# Variants of a minibinder against the Achromobacter ClpX zinc finger

The binder covered a surface of the Achromobacter ClpX C4-type zinc finger protein made up of one face of a helix, a pair of short strands and the loops beside them. It was a mostly helical minibinder of 91 residues. All structures and binding changes here were computed by a model that predicts and rates each variant's interface, and none was measured.

Target sequence: MAKKTKVAAAAKKEVLICSFCGKHKNQVRNLLAGPGVSICNECIEAAVDLIDSAGWEVARTPTDKALFIADQDRLVARKSAMLALWRQQLAALTDGAPSRQDTALH

Starting binder: SRRLRRLRRARRRLERAARRLHNVDDPDEEERYEEEFGEAFREAARASVAVARFLDENRDDAEAREVLKEAVQALLAVFGLLGPKLFRVVN

The two are predicted to dock like this:
Amino acid sequence: MAKKTKVAAAAKKEVLICSFCGKHKNQVRNLLAGPGVSICNECIEAAVDLIDSAGWEVARTPTDKALFIADQDRLVARKSAMLALWRQQLAALTDGAPSRQDTALH
Amino acid sequence: SRRLRRLRRARRRLERAARRLHNVDDPDEEERYEEEFGEAFREAARASVAVARFLDENRDDAEAREVLKEAVQALLAVFGLLGPKLFRVVN
Repeated sequence: MAKKTKVAAAAKKEVLICSFCGKHKNQVRNLLAGPGVSICNECIEAAVDLIDSAGWEVARTPTDKALFIADQDRLVARKSAMLALWRQQLAALTDGAPSRQDTALH
Repeated sequence: SRRLRRLRRARRRLERAARRLHNVDDPDEEERYEEEFGEAFREAARASVAVARFLDENRDDAEAREVLKEAVQALLAVFGLLGPKLFRVVN
């Protein structure tokens, strides 16, 4: 639907292959492509996992560990809000407005 | 080690290239900065993979883990800084 970014396909040769793991776009769910560079969803997920587990270990004091947890809580809350929005949009596309306000008693 | 120095250098180069490209206002310089960013990104990717492979066989090397974490953080921050302008999801 939306084809947007102004730099998609800036370098044709490397757009089809992840710059990190070397998998082709057909071997992964998504490839994020820029000017002659790319990264696939699997490498992005691995990178996030690395940062998160290292962040816990780098936080040395109980206060820093509590701050790390608070940051993770914020990220979870943001994703939950995004999912709630996407579920509402899906419902509108499928059947208008499902009767969520007419919940059965008991 | 040489592997870690390479990755540290690549991370710093990437951060500089990304900032320059983000802040560029001269069209003639924008094309050059975009090329420099691409080179820096690819080198950071290669250096990161080299350290990650080293860690597969040296899992308790704390310095290597810290250096890799810093480089990966820089790479991810690039998508926040430049994402809408430079990157597109390809299906």

At the start, the binder's second helix lay against target S19, F20 and P35 to V37, and its third helix ran along target A47, L50, I51 and A54. Its C-terminal strand paired with the backbone of target L31 and A33. Each design was made by editing the parent sequence, meaning the best binder up to that point.

Design 1. The edit L to K at position 75 weakened predicted binding. Binder L75, in the third helix, had rested against target F20, and with lysine the model could not place the binder reliably. Burying a charge against an aromatic ring was probably too costly, and leucine stayed.

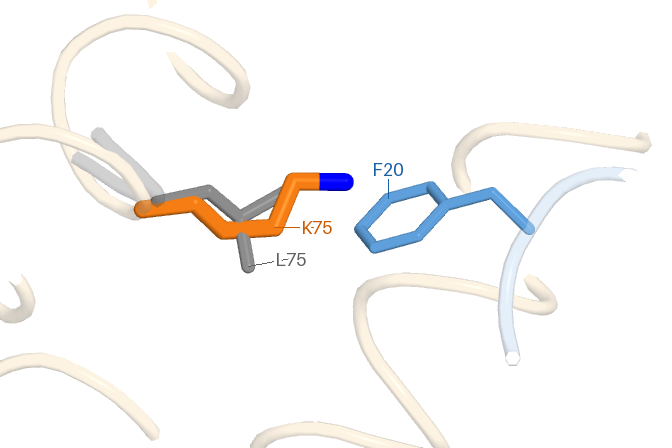
L to K at position 75, laid onto the parent's pose, with the old side chain in gray, the new one in orange and target F20 in blue. Throughout, dashed lines are the polar contacts of just the one model drawn; a bond that most other predictions lack is treated as absent in the text.

Design 2. With V to Y at position 72, the design was far more likely to bind, by the model. Both residues touched target A47, L50 and I51, but the larger tyrosine may have filled the space between the helices better. Binder F41 also reached target S38 and binder K69 reached target I51, while binder L76 left target A47. This became the parent sequence.

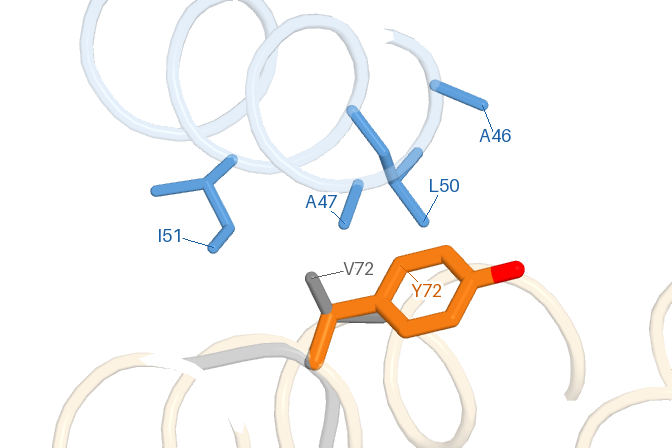
V to Y at position 72, beside target A46, A47, L50 and I51.

Design 3. Together, A to E at position 45 and Y to Q at position 72 made predicted binding far weaker. Binder A45 had sat against target S19 and F20, and binder Y72 against the target helix. No dependable pose emerged. Both edits put polar groups on largely nonpolar surfaces, so either could have been responsible, and neither was kept.

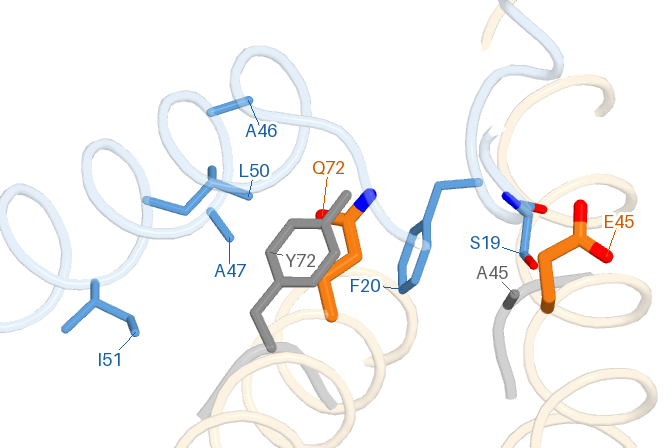
A to E at position 45 and Y to Q at position 72, with target S19, F20, A47, L50 and I51.

Design 4. The edit R to V at position 88 was expected to hurt greatly. Binder R88, in the terminal strand, had shared a backbone hydrogen bond with target A33, whereas valine only grazed target N30, L31 and L32. Binder F87 took over that bond and left target L32, which suggested that the strand pairing had slipped. Arginine was retained.

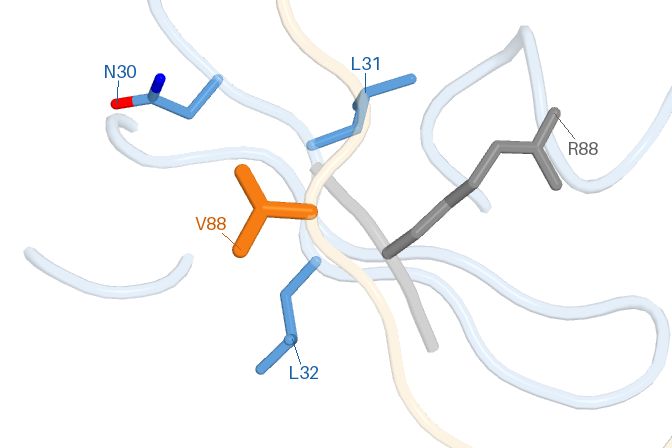
R to V at position 88 near target N30, L31 and L32, with the parent laid onto the new pose.

Design 5. Predicted binding was weaker after R to Y at position 42. In the second helix, binder R42 had formed a hydrogen bond to the backbone of target G36, and tyrosine leaned on target V37 instead. The nonpolar contact apparently did not make up for the polar one, and the edit was dropped.

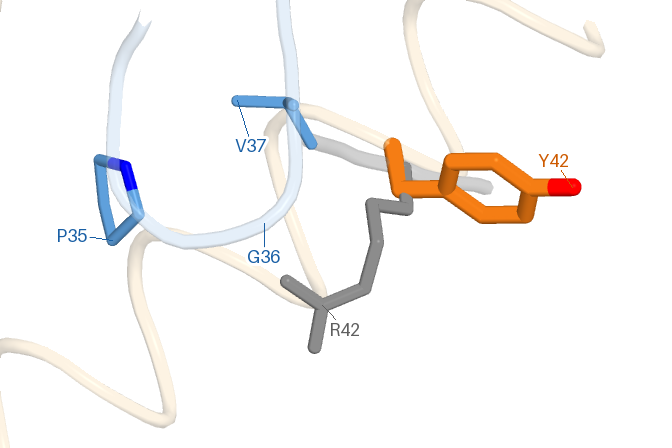
R to Y at position 42, with target P35, G36 and V37.

Design 6. Combining R to K at position 65 with K to P at position 85 left predicted binding about the same. Binder R65 had skimmed target L50, S53 and E57, and lysine skimmed only the last. Position 85 had no lasting contact either way. The binder shifted toward target P35, giving up some contact with target S19, F20 and S38. The parent sequence was unchanged.

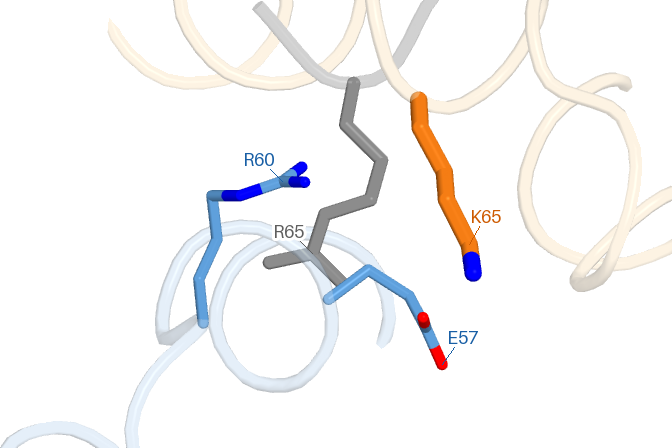
R to K at position 65 near target E57 and R60, with the parent laid onto the new pose.

Design 7. The edit Y to M at position 72 was expected neither to help nor to hurt. Methionine kept the contacts with target A47 and I51, though not L50. A long, mostly nonpolar side chain therefore seemed sufficient here, even without a ring. Tyrosine stayed.

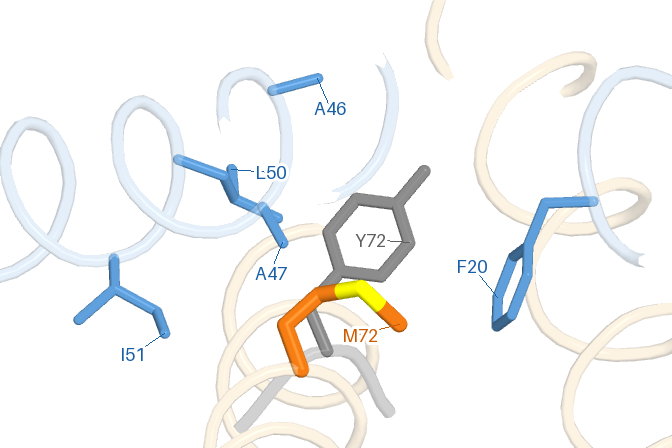
Y to M at position 72, among target F20, A46, A47, L50 and I51.

Design 8. After F to M at position 37, the design was far less likely to bind, by the model. Binder F37 had only brushed target V37, and methionine brushed target P35. Binder F41 and A45 lost target S38 and S19 respectively, but design 6 had tolerated those losses, so the contacts did not explain the drop. The ring may have supported the binder's own fold, and it was retained.

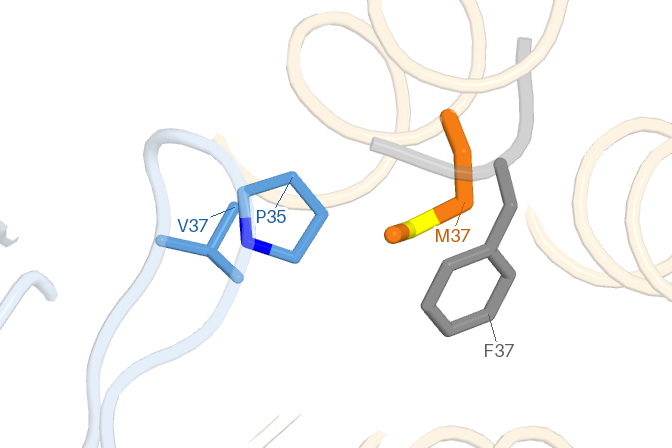
F to M at position 37, next to target P35 and V37.

Design 9. The edit F to S at position 79 was expected to hurt. Binder F79 had covered target L32 and I39 on the strands, while serine made only glancing contact with target I51. The binder moved much as in design 6, which left the loss of a large hydrophobic side chain as the likelier cause. The edit was not kept.

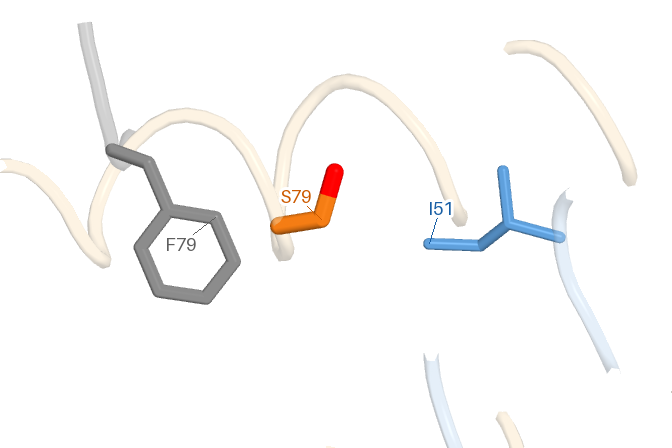
F to S at position 79 near target I51, with the parent laid onto the new pose.

Design 10. Predicted binding hardly moved with V to H at position 89. Histidine kept valine's contact with target N30, added a hydrogen bond to it and reached target L32. Binder F79 and F87 both lost target L32, however, so gains and losses may have cancelled. The parent sequence kept valine.

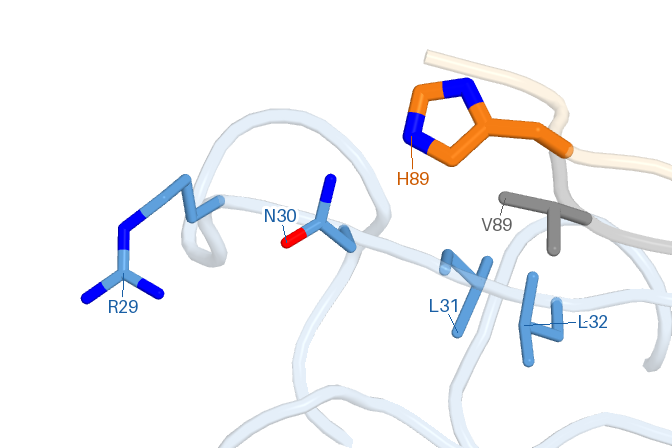
V to H at position 89, along target R29, N30, L31 and L32.

Design 11. Pairing S to G at position 48 with Y to E at position 72 gave weaker predicted binding. Glycine lost serine's faint contact with target F20. Glutamate left target A47, L50 and I51 for A54, and the binder shifted. A charge probably suited that patch poorly, and glycine may have loosened the second helix, but the effects were not separated. Both edits were dropped.

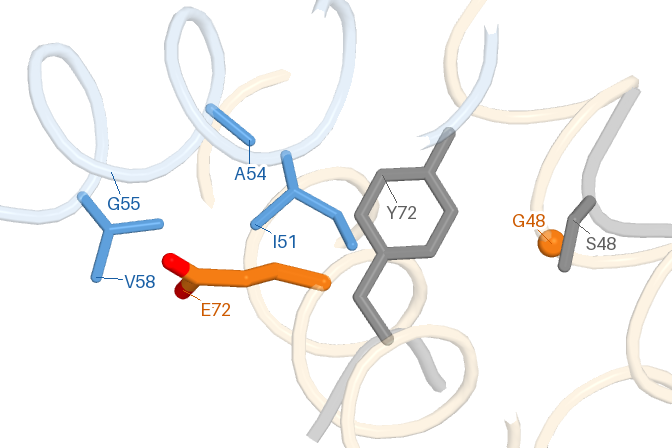
S to G at position 48 and Y to E at position 72, with target I51, A54, G55 and V58 and the parent laid onto the new pose.

Design 12. The edit F to M at position 87 weakened predicted binding sharply. From the loop before the binder's strand, both residues touched target L32, A33, G34 and V37, and the only loss was a hydrogen bond from binder N91 to target N30. The contacts explained little, though a flat, rigid ring may have fitted better than a flexible chain. Phenylalanine stayed.

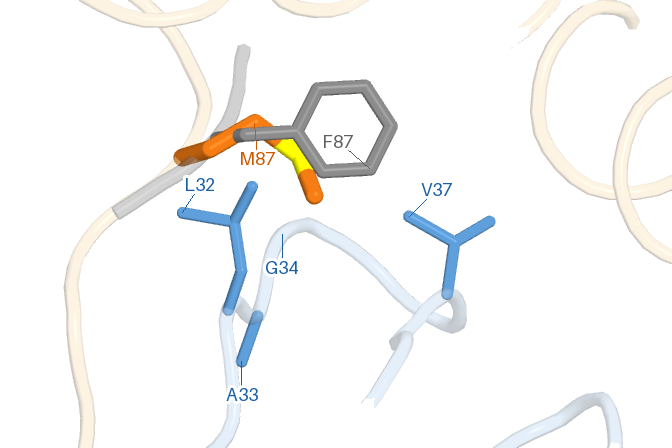
F to M at position 87, against target L32, A33, G34 and V37.

Design 13. With R to P at position 59, the design was about as likely to bind as before, by the model. Neither residue made lasting contact with the target, and this binder loop apparently accommodated proline. The edit was not carried forward.

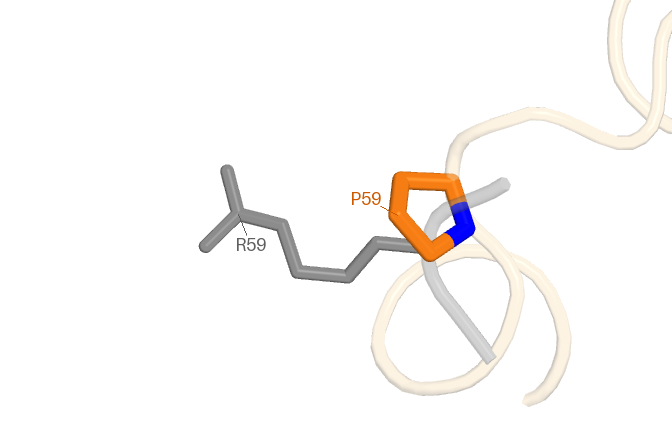
R to P at position 59, with no target residue close enough to draw.

Design 14. The edits G to A at position 38 and E to A at position 66 were together expected to help. Position 38 still only grazed target P35 and V37, and position 66 still had no stable contact, so the interface offered no explanation. Alanine favors helices and may have steadied the binder, but neither edit could be credited alone. Both entered the parent sequence.

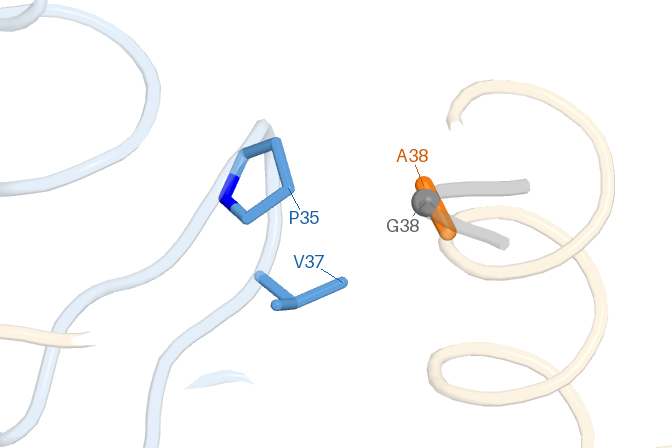
G to A at position 38, beside target P35 and V37.

Design 15. Little changed in predicted binding with Q to K at position 73 and L to F at position 86. Lysine lay against target I51 as glutamine had, and phenylalanine firmed up a light contact with target P35. Binder F37 also reached target P35, while binder L76 lost target I51. Neither edit was adopted.

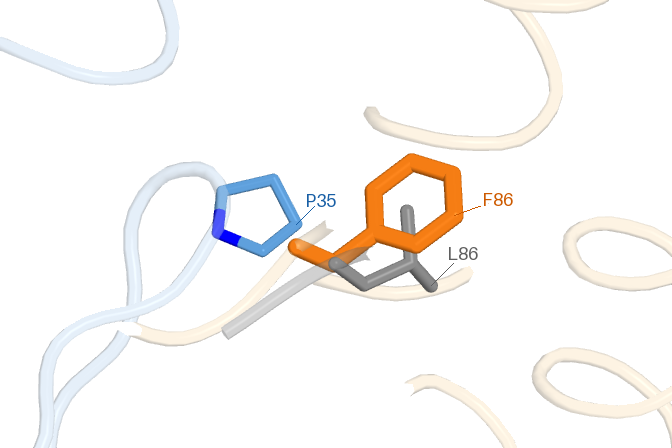
L to F at position 86, next to target P35.

Design 16. The reversal Y to V at position 72 made predicted binding far weaker. Valine still touched target A47, L50 and I51, but the surrounding contact changes of design 2 were undone. This supported the inference that side-chain reach mattered here, and tyrosine was retained.

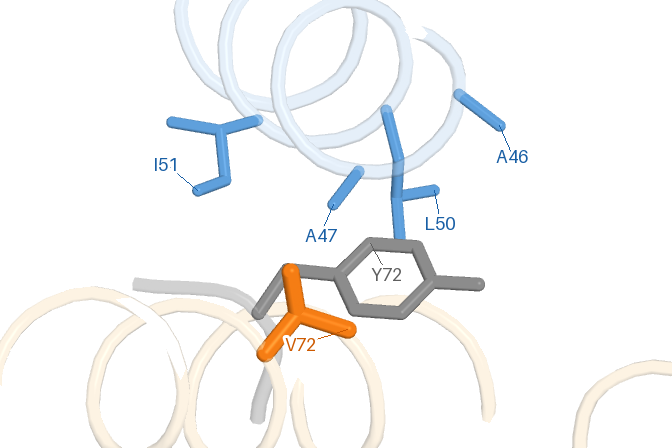
Y to V at position 72, beside target A46, A47, L50 and I51.

Design 17. Predicted binding was stronger after K to V at position 69. Binder K69 had lain on target I51 and A54, whereas valine met target L50 and V58. Binder R65 also settled on target A54, and binder A66 on target V58. A compact, uncharged side chain probably let the two helices fit more closely at this end. This became the parent sequence.

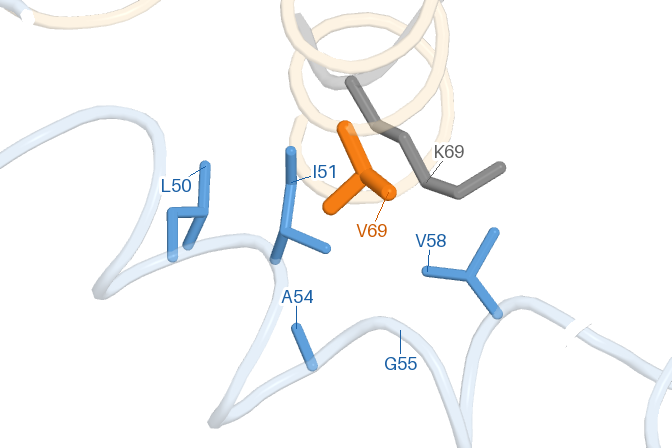
K to V at position 69, with target L50, I51, A54, G55 and V58.

Design 18. Making Q to V at position 73 along with L to M at position 76 left predicted binding essentially level. Valine preserved the contact with target I51, while methionine traded leucine's hold on that residue for light touches on target A47, V48 and I51. This stretch of the third helix seemed tolerant, and the parent sequence stood.

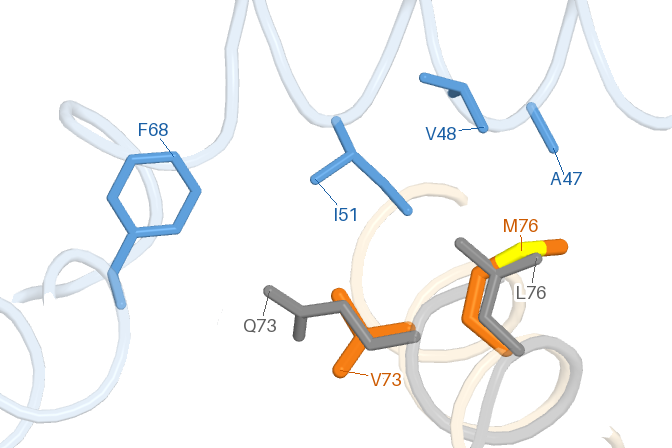
Q to V at position 73 and L to M at position 76, with target A47, V48, I51 and F68.

Design 19. The edit A to R at position 66 was expected to make little difference. Arginine touched target V58 as alanine had, but brought its positive charge near target R60. Any extra packing may have been offset by repulsion, and alanine stayed.

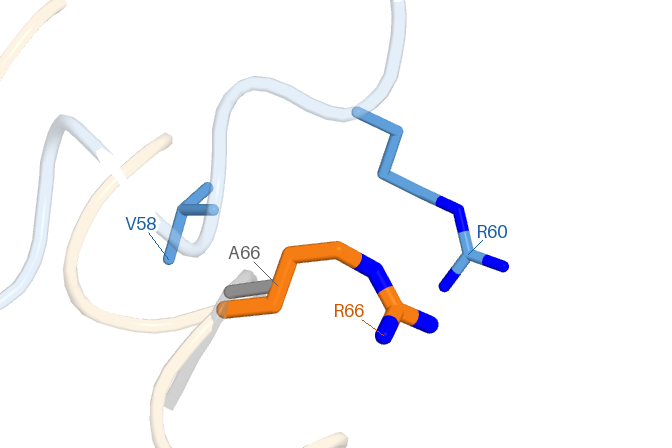
A to R at position 66, near target V58 and R60.

Design 17 ranked best overall, with a confidently modelled interface and far stronger predicted binding than the start. It carried G to A at position 38, E to A at position 66, K to V at position 69 and V to Y at position 72.

Final binder: SRRLRRLRRARRRLERAARRLHNVDDPDEEERYEEEFAEAFREAARASVAVARFLDENRDDAEARAVLVEAYQALLAVFGLLGPKLFRVVN

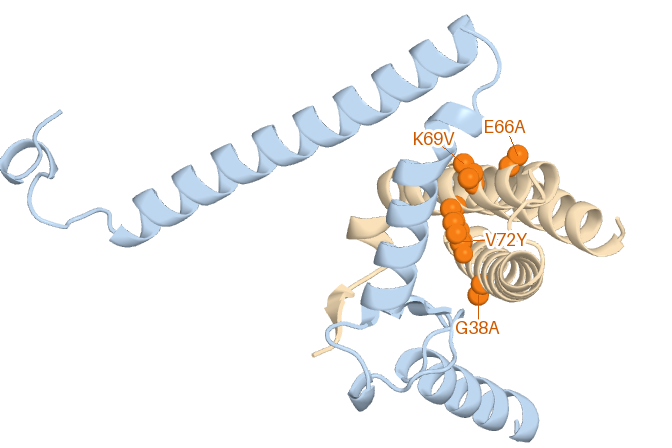
The final complex, with the target in pale blue, the binder in pale orange and side chains that differ from the start as orange spheres.

The predictions favored a nonpolar face against the target helix, with a large residue such as tyrosine or methionine at binder position 72 and a compact valine at 69. They favored binder L75 against target F20, where binder F41, A45 and V49 also sat, and aromatic rings at binder positions 79 and 87 over the target strands. The preferred polar contacts came from binder R42, which in the final model bonded to target G36 and formed a salt bridge with target E14, and from the backbones of binder R88 and V90, paired with target A33 and L31. Phenylalanine at 37 and the alanine pair at 38 and 66 were also preferred in the binder, for less certain reasons.

The edits tried at binder positions 59, 65, 73, 76, 85, 86 and 89 were tolerated, several only tested in pairs. The predictions argued against charges facing target F20 or the middle of the hydrophobic helix patch, against replacing the binder's rings at 37, 79 or 87 with non-aromatic side chains, and against disturbing the strand pairing.